# Side-chain replacements in a nanobody against a Marinomonas SCP2 domain

The target was an SCP2 domain-containing protein from an unclassified Marinomonas.

Target sequence: MSNSKQVFDSMVERFDAEEADDMEAVFQFELDDADDYHIAINEGACTLAEGEHDDATVTLSMDLETLKDIMSGELDGMAAFMQGKIKADGDIMLATKLNQIFPQ

Starting nanobody, numbered sequentially along the chain: QVQLQESGGGLVQAGGSLRLSCAASGHTFNILAAGWFRQAPGKEREFVGAIGVSDGRLSYADSVKDRFTISRDNAKNTVYLEMNNLKPEDTAVYYCAALKDEYDSSGRPVFKVYWGQGTQVTVSS

This is the structural model for those sequences.
């Protein structure tokens, strides 16, 4: 059974509260082949939940393999955008901060 | 707007080497990543490799990762593709690509990919 929850749990375990101290954002992850999740960040804390958030600040669309490759460091996020493996909608500059907030 | 100009393509024997260059000019601010794609006759354009501008992080397609090297010269806004141990299946038009952050007509930030015109690489057996 393909399960995106384990990937998101690992991301949240790596959360860097200091890098996110000034951030108020909701990252919606829409996966082509697995369950969707969103991460709400407020003043150095994050909350992971399954499904769709009503007020996502940025929505990132990809398949589960792409998410895994990015979080493992196998795939550069900007190279993934160049290849069309990630689509972003909303406040897309927040996407450039993901590797600071959720380091490998 | 940013302009991308490839050079260095040509005919080379199998097992040989070739170095491609891609010079960026014009609106070169906010280039986030640069890299190479290729398209063989009758096939879809495929990713070859890329380099992040700020962090130097490299990505390569599996088919080339042991034979091709990407590097960048920040001072010249130029990215290079060094191709070694070339094979006939590497024959293609090679395109330079650059990822920029920009603003659309509504003032919203967007990521956009810019393409060069391509340079032909032909590997003879």
């Amino acid at each position: 059974m393909s399960n995106s929850k384990q990937v998101f749990d690992s991301m949240v375990e790596r959360f860097d509260a200091e890098e996110a101290d000034d951030m108020e954002a909701v990252f919606q992850f829409e996966l082509d082949d697995a369950d969707d999740y969103h991460i709400a960040i407020n003043e150095g804390a994050c909350t992971l939940a399954e499904g769709e958030h009503d007020d996502a600040t940025v929505t990132l669309s990809m398949d589960l393999e792409t998410l895994k490759d990015i979080m493992s460091g196998e795939l550069d996020g900007m190279a993934a955008f160049m290849q069309g493996k990630i689509k972003a909608d909303g406040d897309i500059m927040l996407a450039t901060k993901l590797n600071q907030i959720f380091p490998q | 707007q940013v302009q991308l100009q490839e050079s260095g393509g040509g005919l080379v024997q199998a097992g040989g080497s070739l170095r491609l260059s891609c010079a960026a000019s014009g609106h070169t601010f906010n280039i986030l990543a640069a890299g190479w794609f290729r398209q063989a006759p009758g096939k879809e354009r495929e990713f070859v490799g890329a380099i992040g501008v700020s962090d130097g992080r490299l990505s390569y397609a599996d088919s080339v990762k042991d034979r091709f090297t990407i590097s960048r010269d920040n001072a010249k806004n130029t990215v290079y593709l060094e191709m070694n141990n070339l094979k006939p299946e590497d024959t293609a038009v090679y395109y330079c690509a650059a990822l920029k952050d920009e603003y659309d007509s509504s003032g919203r930030p967007v990521f956009k990919v810019y393409w060069g015109q391509g340079t032909q690489v032909t590997v003879s057996s």

All structures and binding effects described here came from computation, and none should be taken as an experimental result.

## Design 1: A50V

A50V was likely a wash for predicted binding. The binder's A50, in CDR2, only grazed the target's M82. Valine kept that marginal contact and also brushed the target's D76, but packed firmly against neither. There seemed to be room for the extra methyl groups and little for them to gain, so the starting nanobody remained the running best.

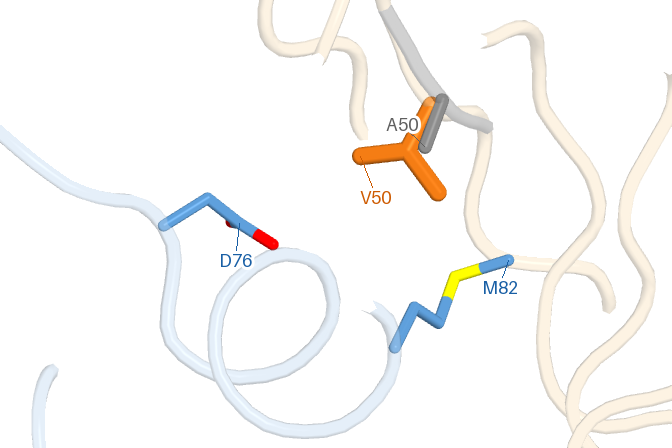
A50V near target D76 and M82, with the old binder laid onto the new pose, the old side chain in gray, the new one in orange and the target's residues in blue. Dashes in these pictures mark polar contacts in a single prediction; the text follows the consensus of the predictions, so the two can differ.

## Design 2: L99V

For L99V, the predicted outcome was a loss of affinity. The binder's L99, in CDR3, lay against M78, F81 and M82, a hydrophobic patch on a target helix. The shorter valine still reached F81 and M82 but lost M78. Nearby, the binder's V113 picked up F81, while its P109 came off target I92. Leucine's length probably mattered for spanning the patch, and it was kept.

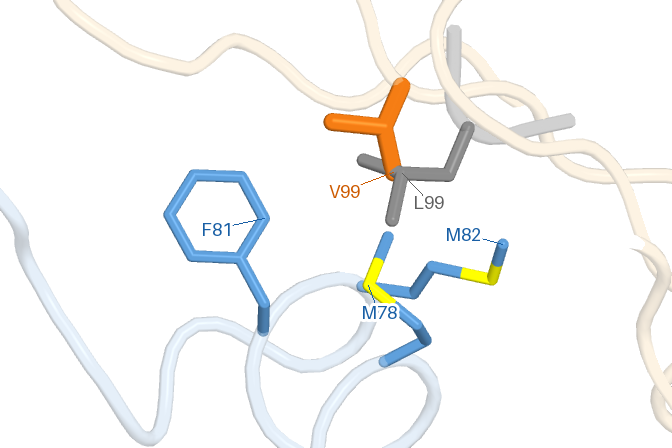
L99V with target M78, F81 and M82.

## Design 3: L32P

Introducing L32P into the binder was predicted to weaken binding. L32, in CDR1, had made only a glancing contact with target M78, and proline had no consistent contact with the target. The binder's P109 also lost its packing on target I92. Since proline restricts the backbone and lacks an amide hydrogen, the cost may have come partly from a change in loop shape. Leucine stayed.

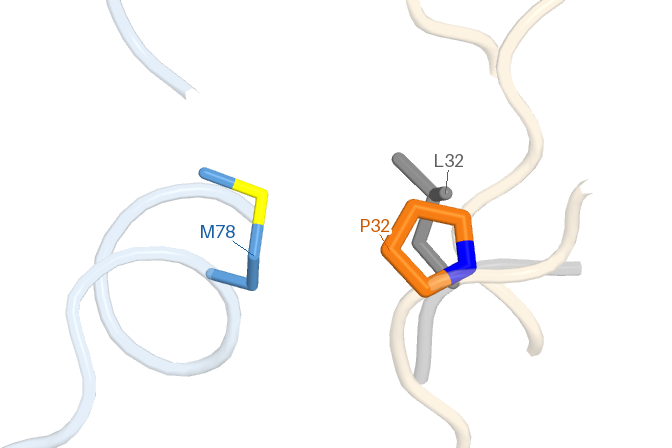
L32P beside target M78.

## Design 4: S59Q

With S59Q in place, predicted binding rose. The binder's S59, in CDR2, had scarcely reached target D76 and A79. Glutamine hydrogen-bonded to the backbone of E74 and D76 in a target loop, and packed against the target's L75 and A79. A loop often leaves backbone groups free to pair, and glutamine appeared to have the reach for them that serine lacked. This design became the running best.

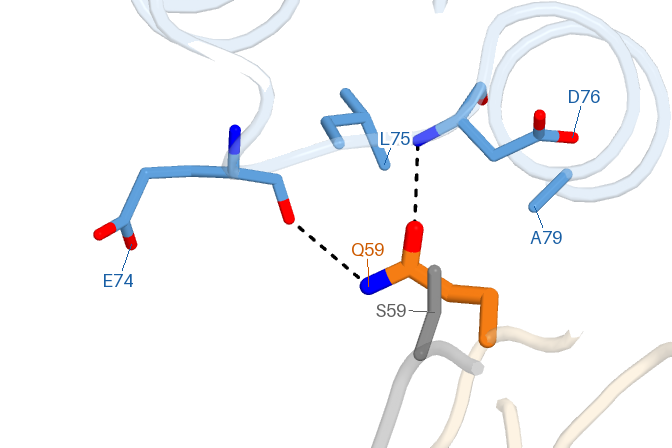
S59Q with target E74, L75, D76 and A79.

## Design 5: D101L and F111L

With the running best as the baseline, D101L and F111L together left predicted affinity about where it was. Both positions were in the binder's CDR3. Leucine at 101 packed on target M93, as aspartate had. F111 had covered target F81, A88, I92 and T96, whereas leucine there kept only F81 and I92. A better hydrophobic match at 101 could have offset the reduced coverage at 111, but the pair could not separate those effects. Neither replacement was carried forward.

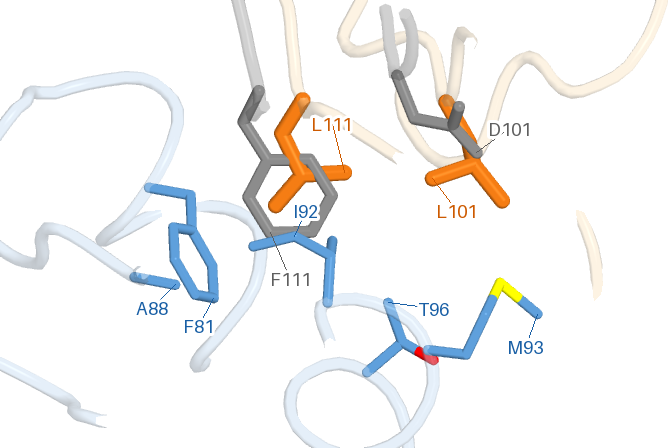
F111L and D101L with target F81, A88, I92, M93 and T96.

## Design 6: G52S and V110E

G52S with V110E was likely an improvement in predicted binding. In the binder's CDR2, G52 had no lasting contact with the target, while serine hydrogen-bonded to target D76. The binder's R57 also began to pack on D76 and to hydrogen-bond to the backbone of target G73. In CDR3, glutamate at 110 only skimmed target I92, as valine had.

A hydroxyl suits an aspartate partner, and the new contacts made CDR2 the plausible source of the gain, although neither replacement was tested alone. Both went into the running best.

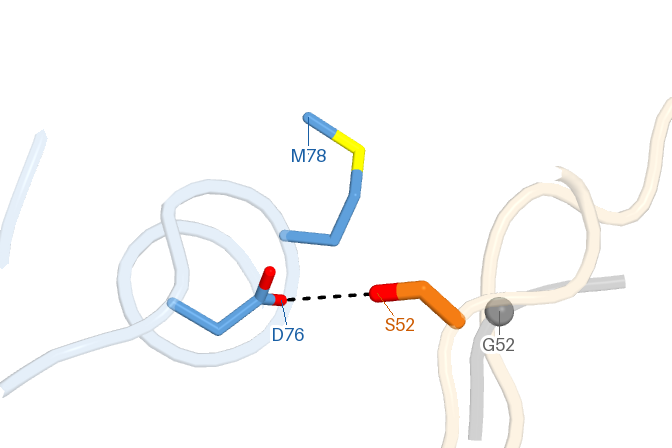
G52S with target D76 and M78.

## Design 7: D101Y

The predicted outcome for D101Y was a gain of affinity. The binder's D101 had packed only on target M93, and tyrosine extended over I92 as well. The replacement took a carboxylate away from hydrophobic side chains on a target helix and gave them a flat ring to lie against, which probably accounted for the benefit. Y101 joined the running best.

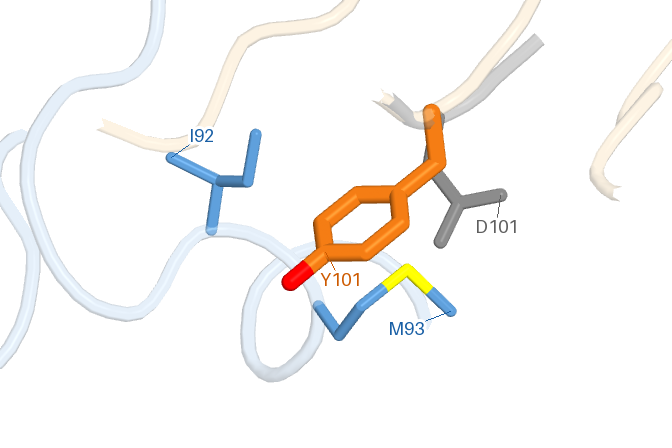
D101Y with target I92 and M93.

## Design 8: G35I

When G35I was introduced, predicted binding weakened sharply. The binder's G35, at the end of CDR1, sat just within reach of target M82. With isoleucine there, the complex could not be modelled reliably, so there were no new contacts to interpret. A branched side chain may simply not have fitted where glycine had let the surfaces approach each other. Glycine was retained.

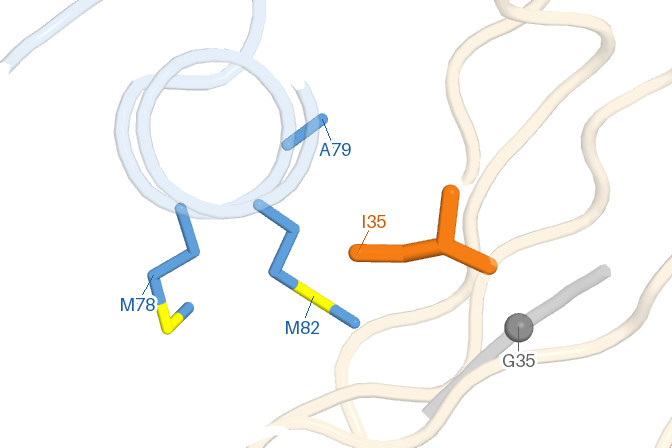
G35I with target M78, A79 and M82.

## Design 9: V113L

With V113L in place, predicted binding stayed level. Valine and leucine at this CDR3 position both packed on target M82. Around them, the binder's A50 gained packing on M82, but its framework residue F37 lost target Q83, and its L99 lost target M78 and F81. The longer side chain seemed to redistribute the packing without improving it, and the running best kept valine.

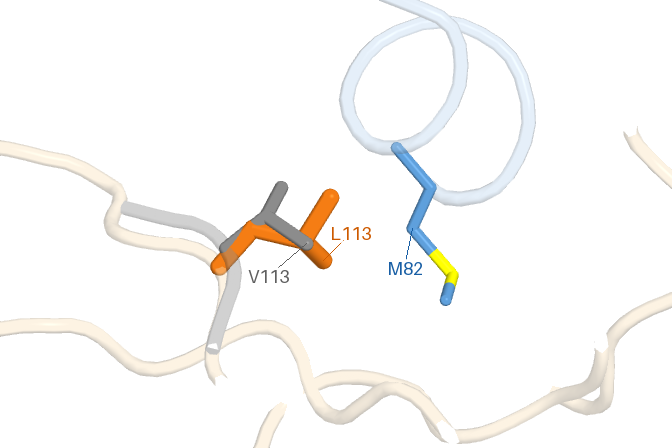
V113L against target M82.

## Design 10: A34D and Y101W

Relative to the running best, A34D with Y101W lowered predicted affinity. At position 34 in CDR1, aspartate made only the same faint contact with target M82 as alanine. Tryptophan at 101 held target M93 but gave up I92. The binder's F111 gained target A88 and lost M93, and the hydrogen bonds from binder S52 to target D76 and from binder R57 to target G73 disappeared.

A charge beside the hydrophobic patch or an oversized ring could each have disturbed the fit. Neither was isolated, and both were dropped.

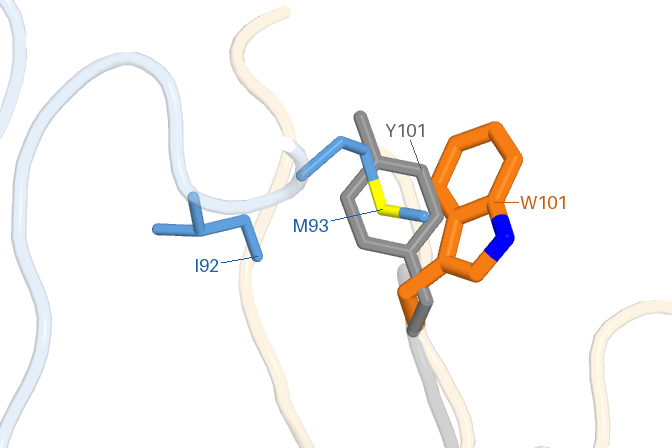
Y101W with target I92 and M93.

## Design 11: F111I

F111I was likely a setback for predicted binding. In the running best, the binder's F111 packed on target F81, I92 and M93, and isoleucine kept F81 and I92 without reaching M93. Leucine had also covered less of the target here, though its design carried a second replacement and came out level. The ring's breadth appeared to help bridge these target residues, and F111 stayed.

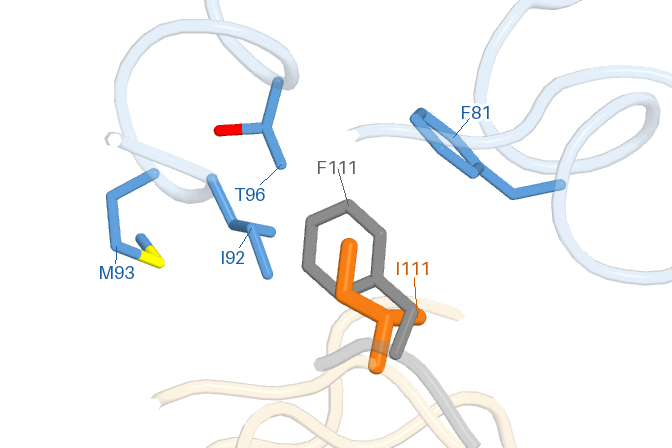
F111I with target F81, I92, M93 and T96.

## Design 12: G35L and P109F

For G35L with P109F, the prediction was a large loss of affinity. The binder's G35 had lightly touched target M82, and its P109, in CDR3, had packed on target I92. The new design yielded no dependable model of the complex. That echoed G35I and again suggested a lack of room at 35, so little could be concluded about phenylalanine at 109. Neither replacement was kept.

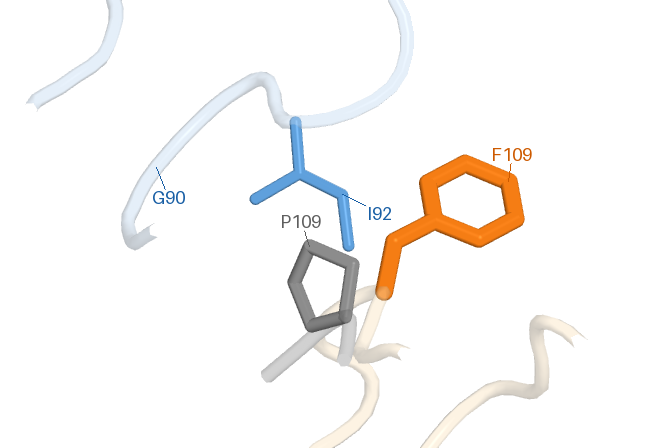
P109F near target G90 and I92, with the variant laid onto the earlier design's pose.

## Design 13: S52W

Putting S52W into the binder was predicted to weaken binding greatly. Tryptophan packed on target M78, but serine's hydrogen bond to target D76 was gone. The binder's R57 also lost both its packing on D76 and its hydrogen bond to the target's G73 backbone. The bulky ring probably disrupted the polar contacts between CDR2 and the target loop, at a cost that the new hydrophobic contact did not repay. Serine remained.

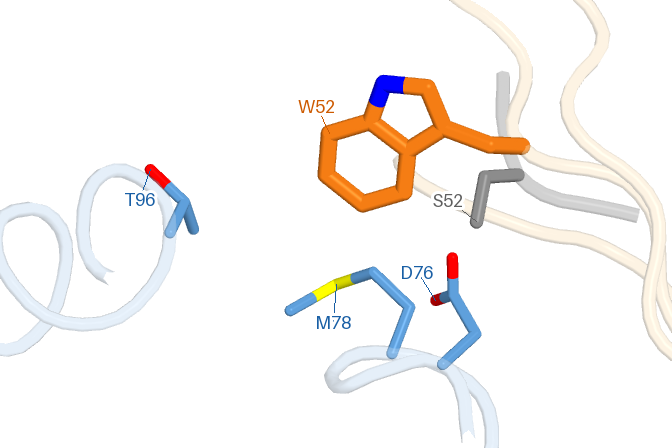
S52W with target D76, M78 and T96.

## Design 14: A33Y and F111Y

With A33Y and F111Y in place, predicted binding fell steeply. Tyrosine at 33, in CDR1, packed on target M78 as alanine had, while the neighbouring binder residue L32 lost its hold on M78. Tyrosine at 111 kept target F81 and I92 but lost M93. The hydrogen bonds from binder S52 to target D76 and from binder R57 to target G73 were lost too.

Crowding at 33 and a hydroxyl in hydrophobic surroundings at 111 were both plausible causes, and this design could not distinguish them. The running best was unchanged.

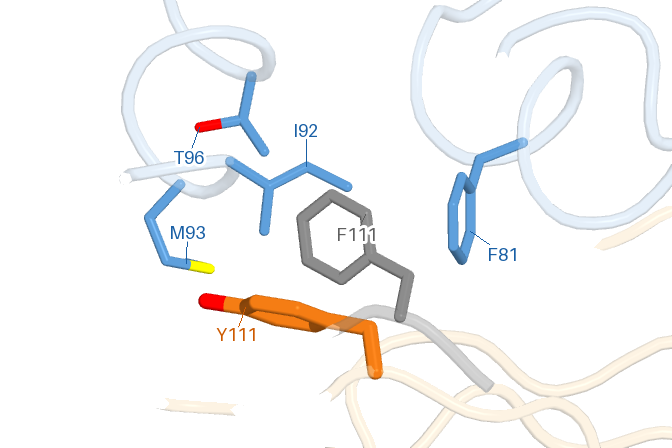
F111Y with target F81, I92, M93 and T96.

## Design 15: A97F

Compared with the running best, A97F lowered predicted affinity by a wide margin. The binder's A97, at the base of CDR3, had been only just in contact with target M82. Phenylalanine packed on M82, and the binder's W115 now did so as well. However, binder F37 lost target Q83, binder Y101 lost target I92, and binder Q59 lost its hydrogen bond to the target's E74 backbone. Such scattered losses suggested that the ring had wedged the surfaces out of alignment. Alanine was kept.

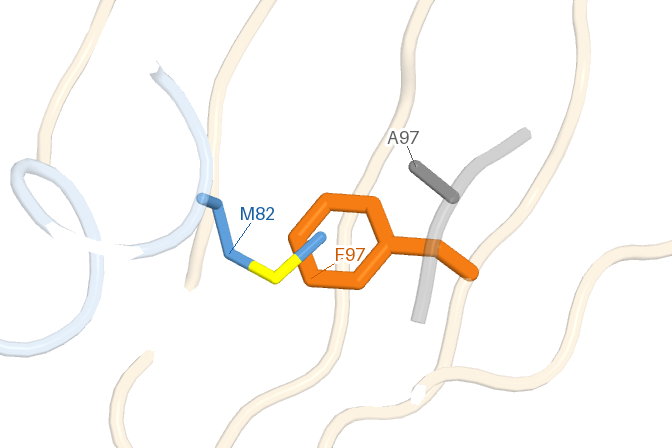
A97F against target M82.

## Design 16: R108D

R108D was likely a wash as far as predicted affinity went. The binder's R108, in CDR3, had formed a salt bridge with D89 on a target strand, whereas aspartate made no persistent contact. That even a charge reversal made little difference suggested the bridge contributed little, as often happens when water competes for both partners. The running best retained arginine.

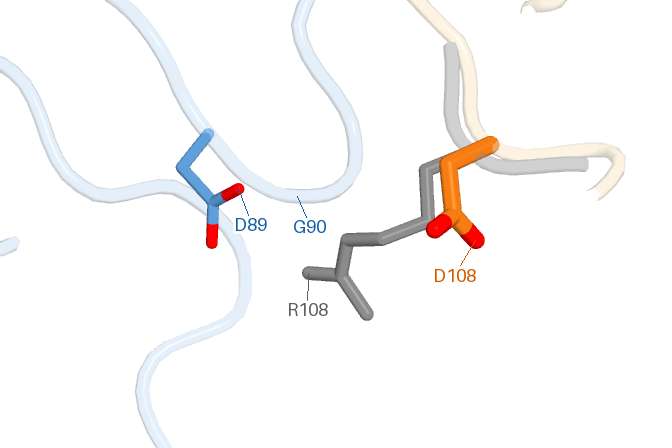
R108D near target D89 and G90.

## Design 17: L99G

For L99G, the predicted outcome was a severe loss of affinity. Where the binder's leucine had covered target M78, F81 and M82, glycine merely grazed M82. The binder's A33 and F111 gained packing on M82, but its P109 lost target I92, and the hydrogen bonds from its S52 and R57 to target D76 and G73 were lost. Taken with the milder loss for valine, this suggested that the less hydrophobic bulk position 99 supplied, the less well the whole interface seated. Leucine stayed.

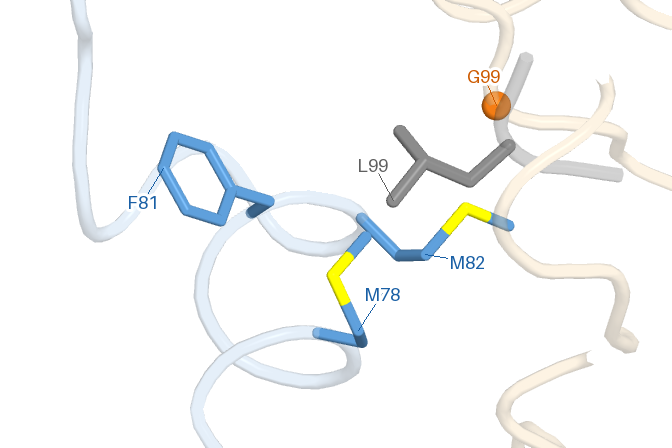
L99G with target M78, F81 and M82.

## Design 18: S52N

With S52N introduced into the binder, binding was expected to stay about the same. Asparagine preserved the hydrogen bond to target D76 and added packing on D76 and M78, while the binder's A33 gained target M82. The extra contacts brought no evident benefit. Set beside tryptophan, this result pointed to a compact hydrogen-bond donor as the useful feature at 52. The running best kept serine.

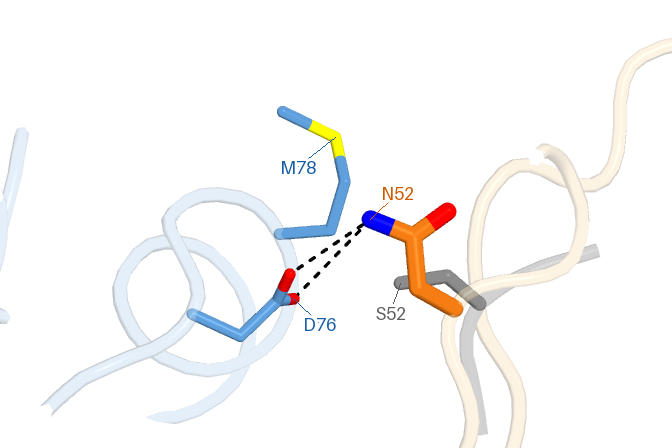
S52N with target D76 and M78.

## Design 19: L99R and Y101R

With L99R and Y101R in place, predicted binding fell a long way, and the nanobody adopted a different pose. Arginine at 99 hydrogen-bonded to the backbone of target F81 and I86 and packed on F81 and G84, but no longer covered M78 or M82. Arginine at 101 had no stable contact, where tyrosine had lain on target I92 and M93. Both replacements put charge in place of hydrophobic packing, which probably made the original pose unfavorable, though their separate shares were unknown. Neither was carried forward.

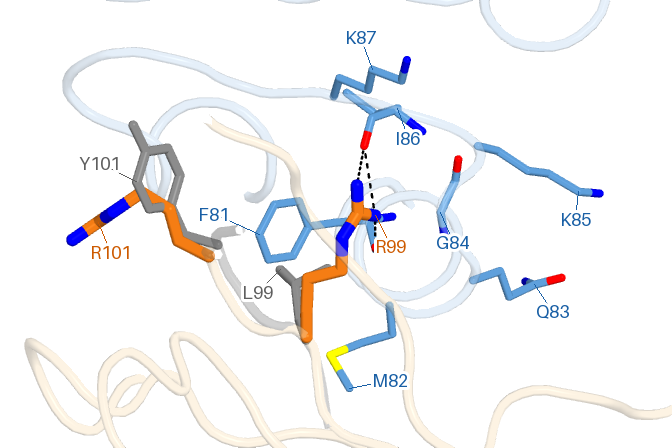
L99R and Y101R with target residues F81 through K87, the old binder laid onto the new pose.

## The final design: G52S, S59Q, D101Y and V110E

The overall best was design 7, which carried G52S, S59Q, D101Y and V110E. It was predicted to bind far better than the starting nanobody, and its interface was modelled with confidence.

Final sequence: QVQLQESGGGLVQAGGSLRLSCAASGHTFNILAAGWFRQAPGKEREFVGAISVSDGRLQYADSVKDRFTISRDNAKNTVYLEMNNLKPEDTAVYYCAALKYEYDSSGRPEFKVYWGQGTQVTVSS

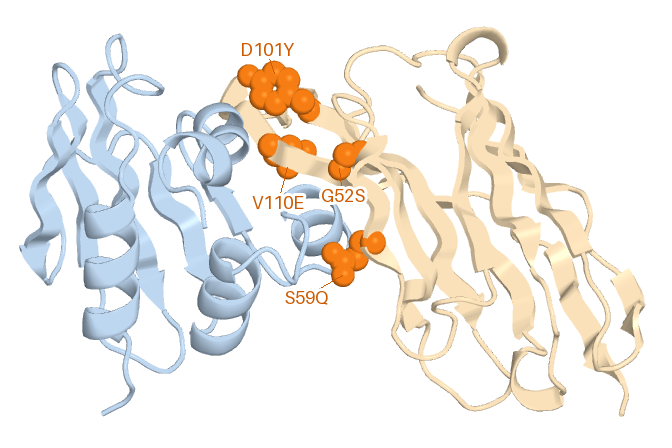
The whole final complex, with the target in pale blue, the binder in pale orange and the side chains that differ from the start as orange spheres.

## What this target wanted from a binder

The predictions favored hydrophobic coverage of the target's helical residues M78, F81, M82, I92 and M93. On the binder, that meant leucine at 99 to span M78, F81 and M82, phenylalanine at 111 to bridge F81, I92 and M93, and tyrosine at 101 over I92 and M93. The binder's L32, A33, P109 and V113 filled out this surface, and its framework residues F37 and F47 packed on target Q83, with F37 also on M82.

At the target loop from G73 to D76, the predictions favored polar side chains in CDR2. Glutamine at 59 reached the loop's backbone, and serine or asparagine at 52 hydrogen-bonded to D76. In the final model, the binder's R57 also hydrogen-bonded to the G73 backbone and formed a salt bridge with D76. The salt bridge from binder R108 to target D89 appeared dispensable, and the contribution of binder E110 remained unresolved.

The predictions went against bulky side chains at binder positions 35, 52 and 97, proline at 32, smaller residues at 99, isoleucine at 111, and arginines at 99 and 101 together. Added packing on target M78 or M82 did not help when it came at the expense of contacts elsewhere. The favored designs held the hydrophobic surface and the loop hydrogen bonds at the same time.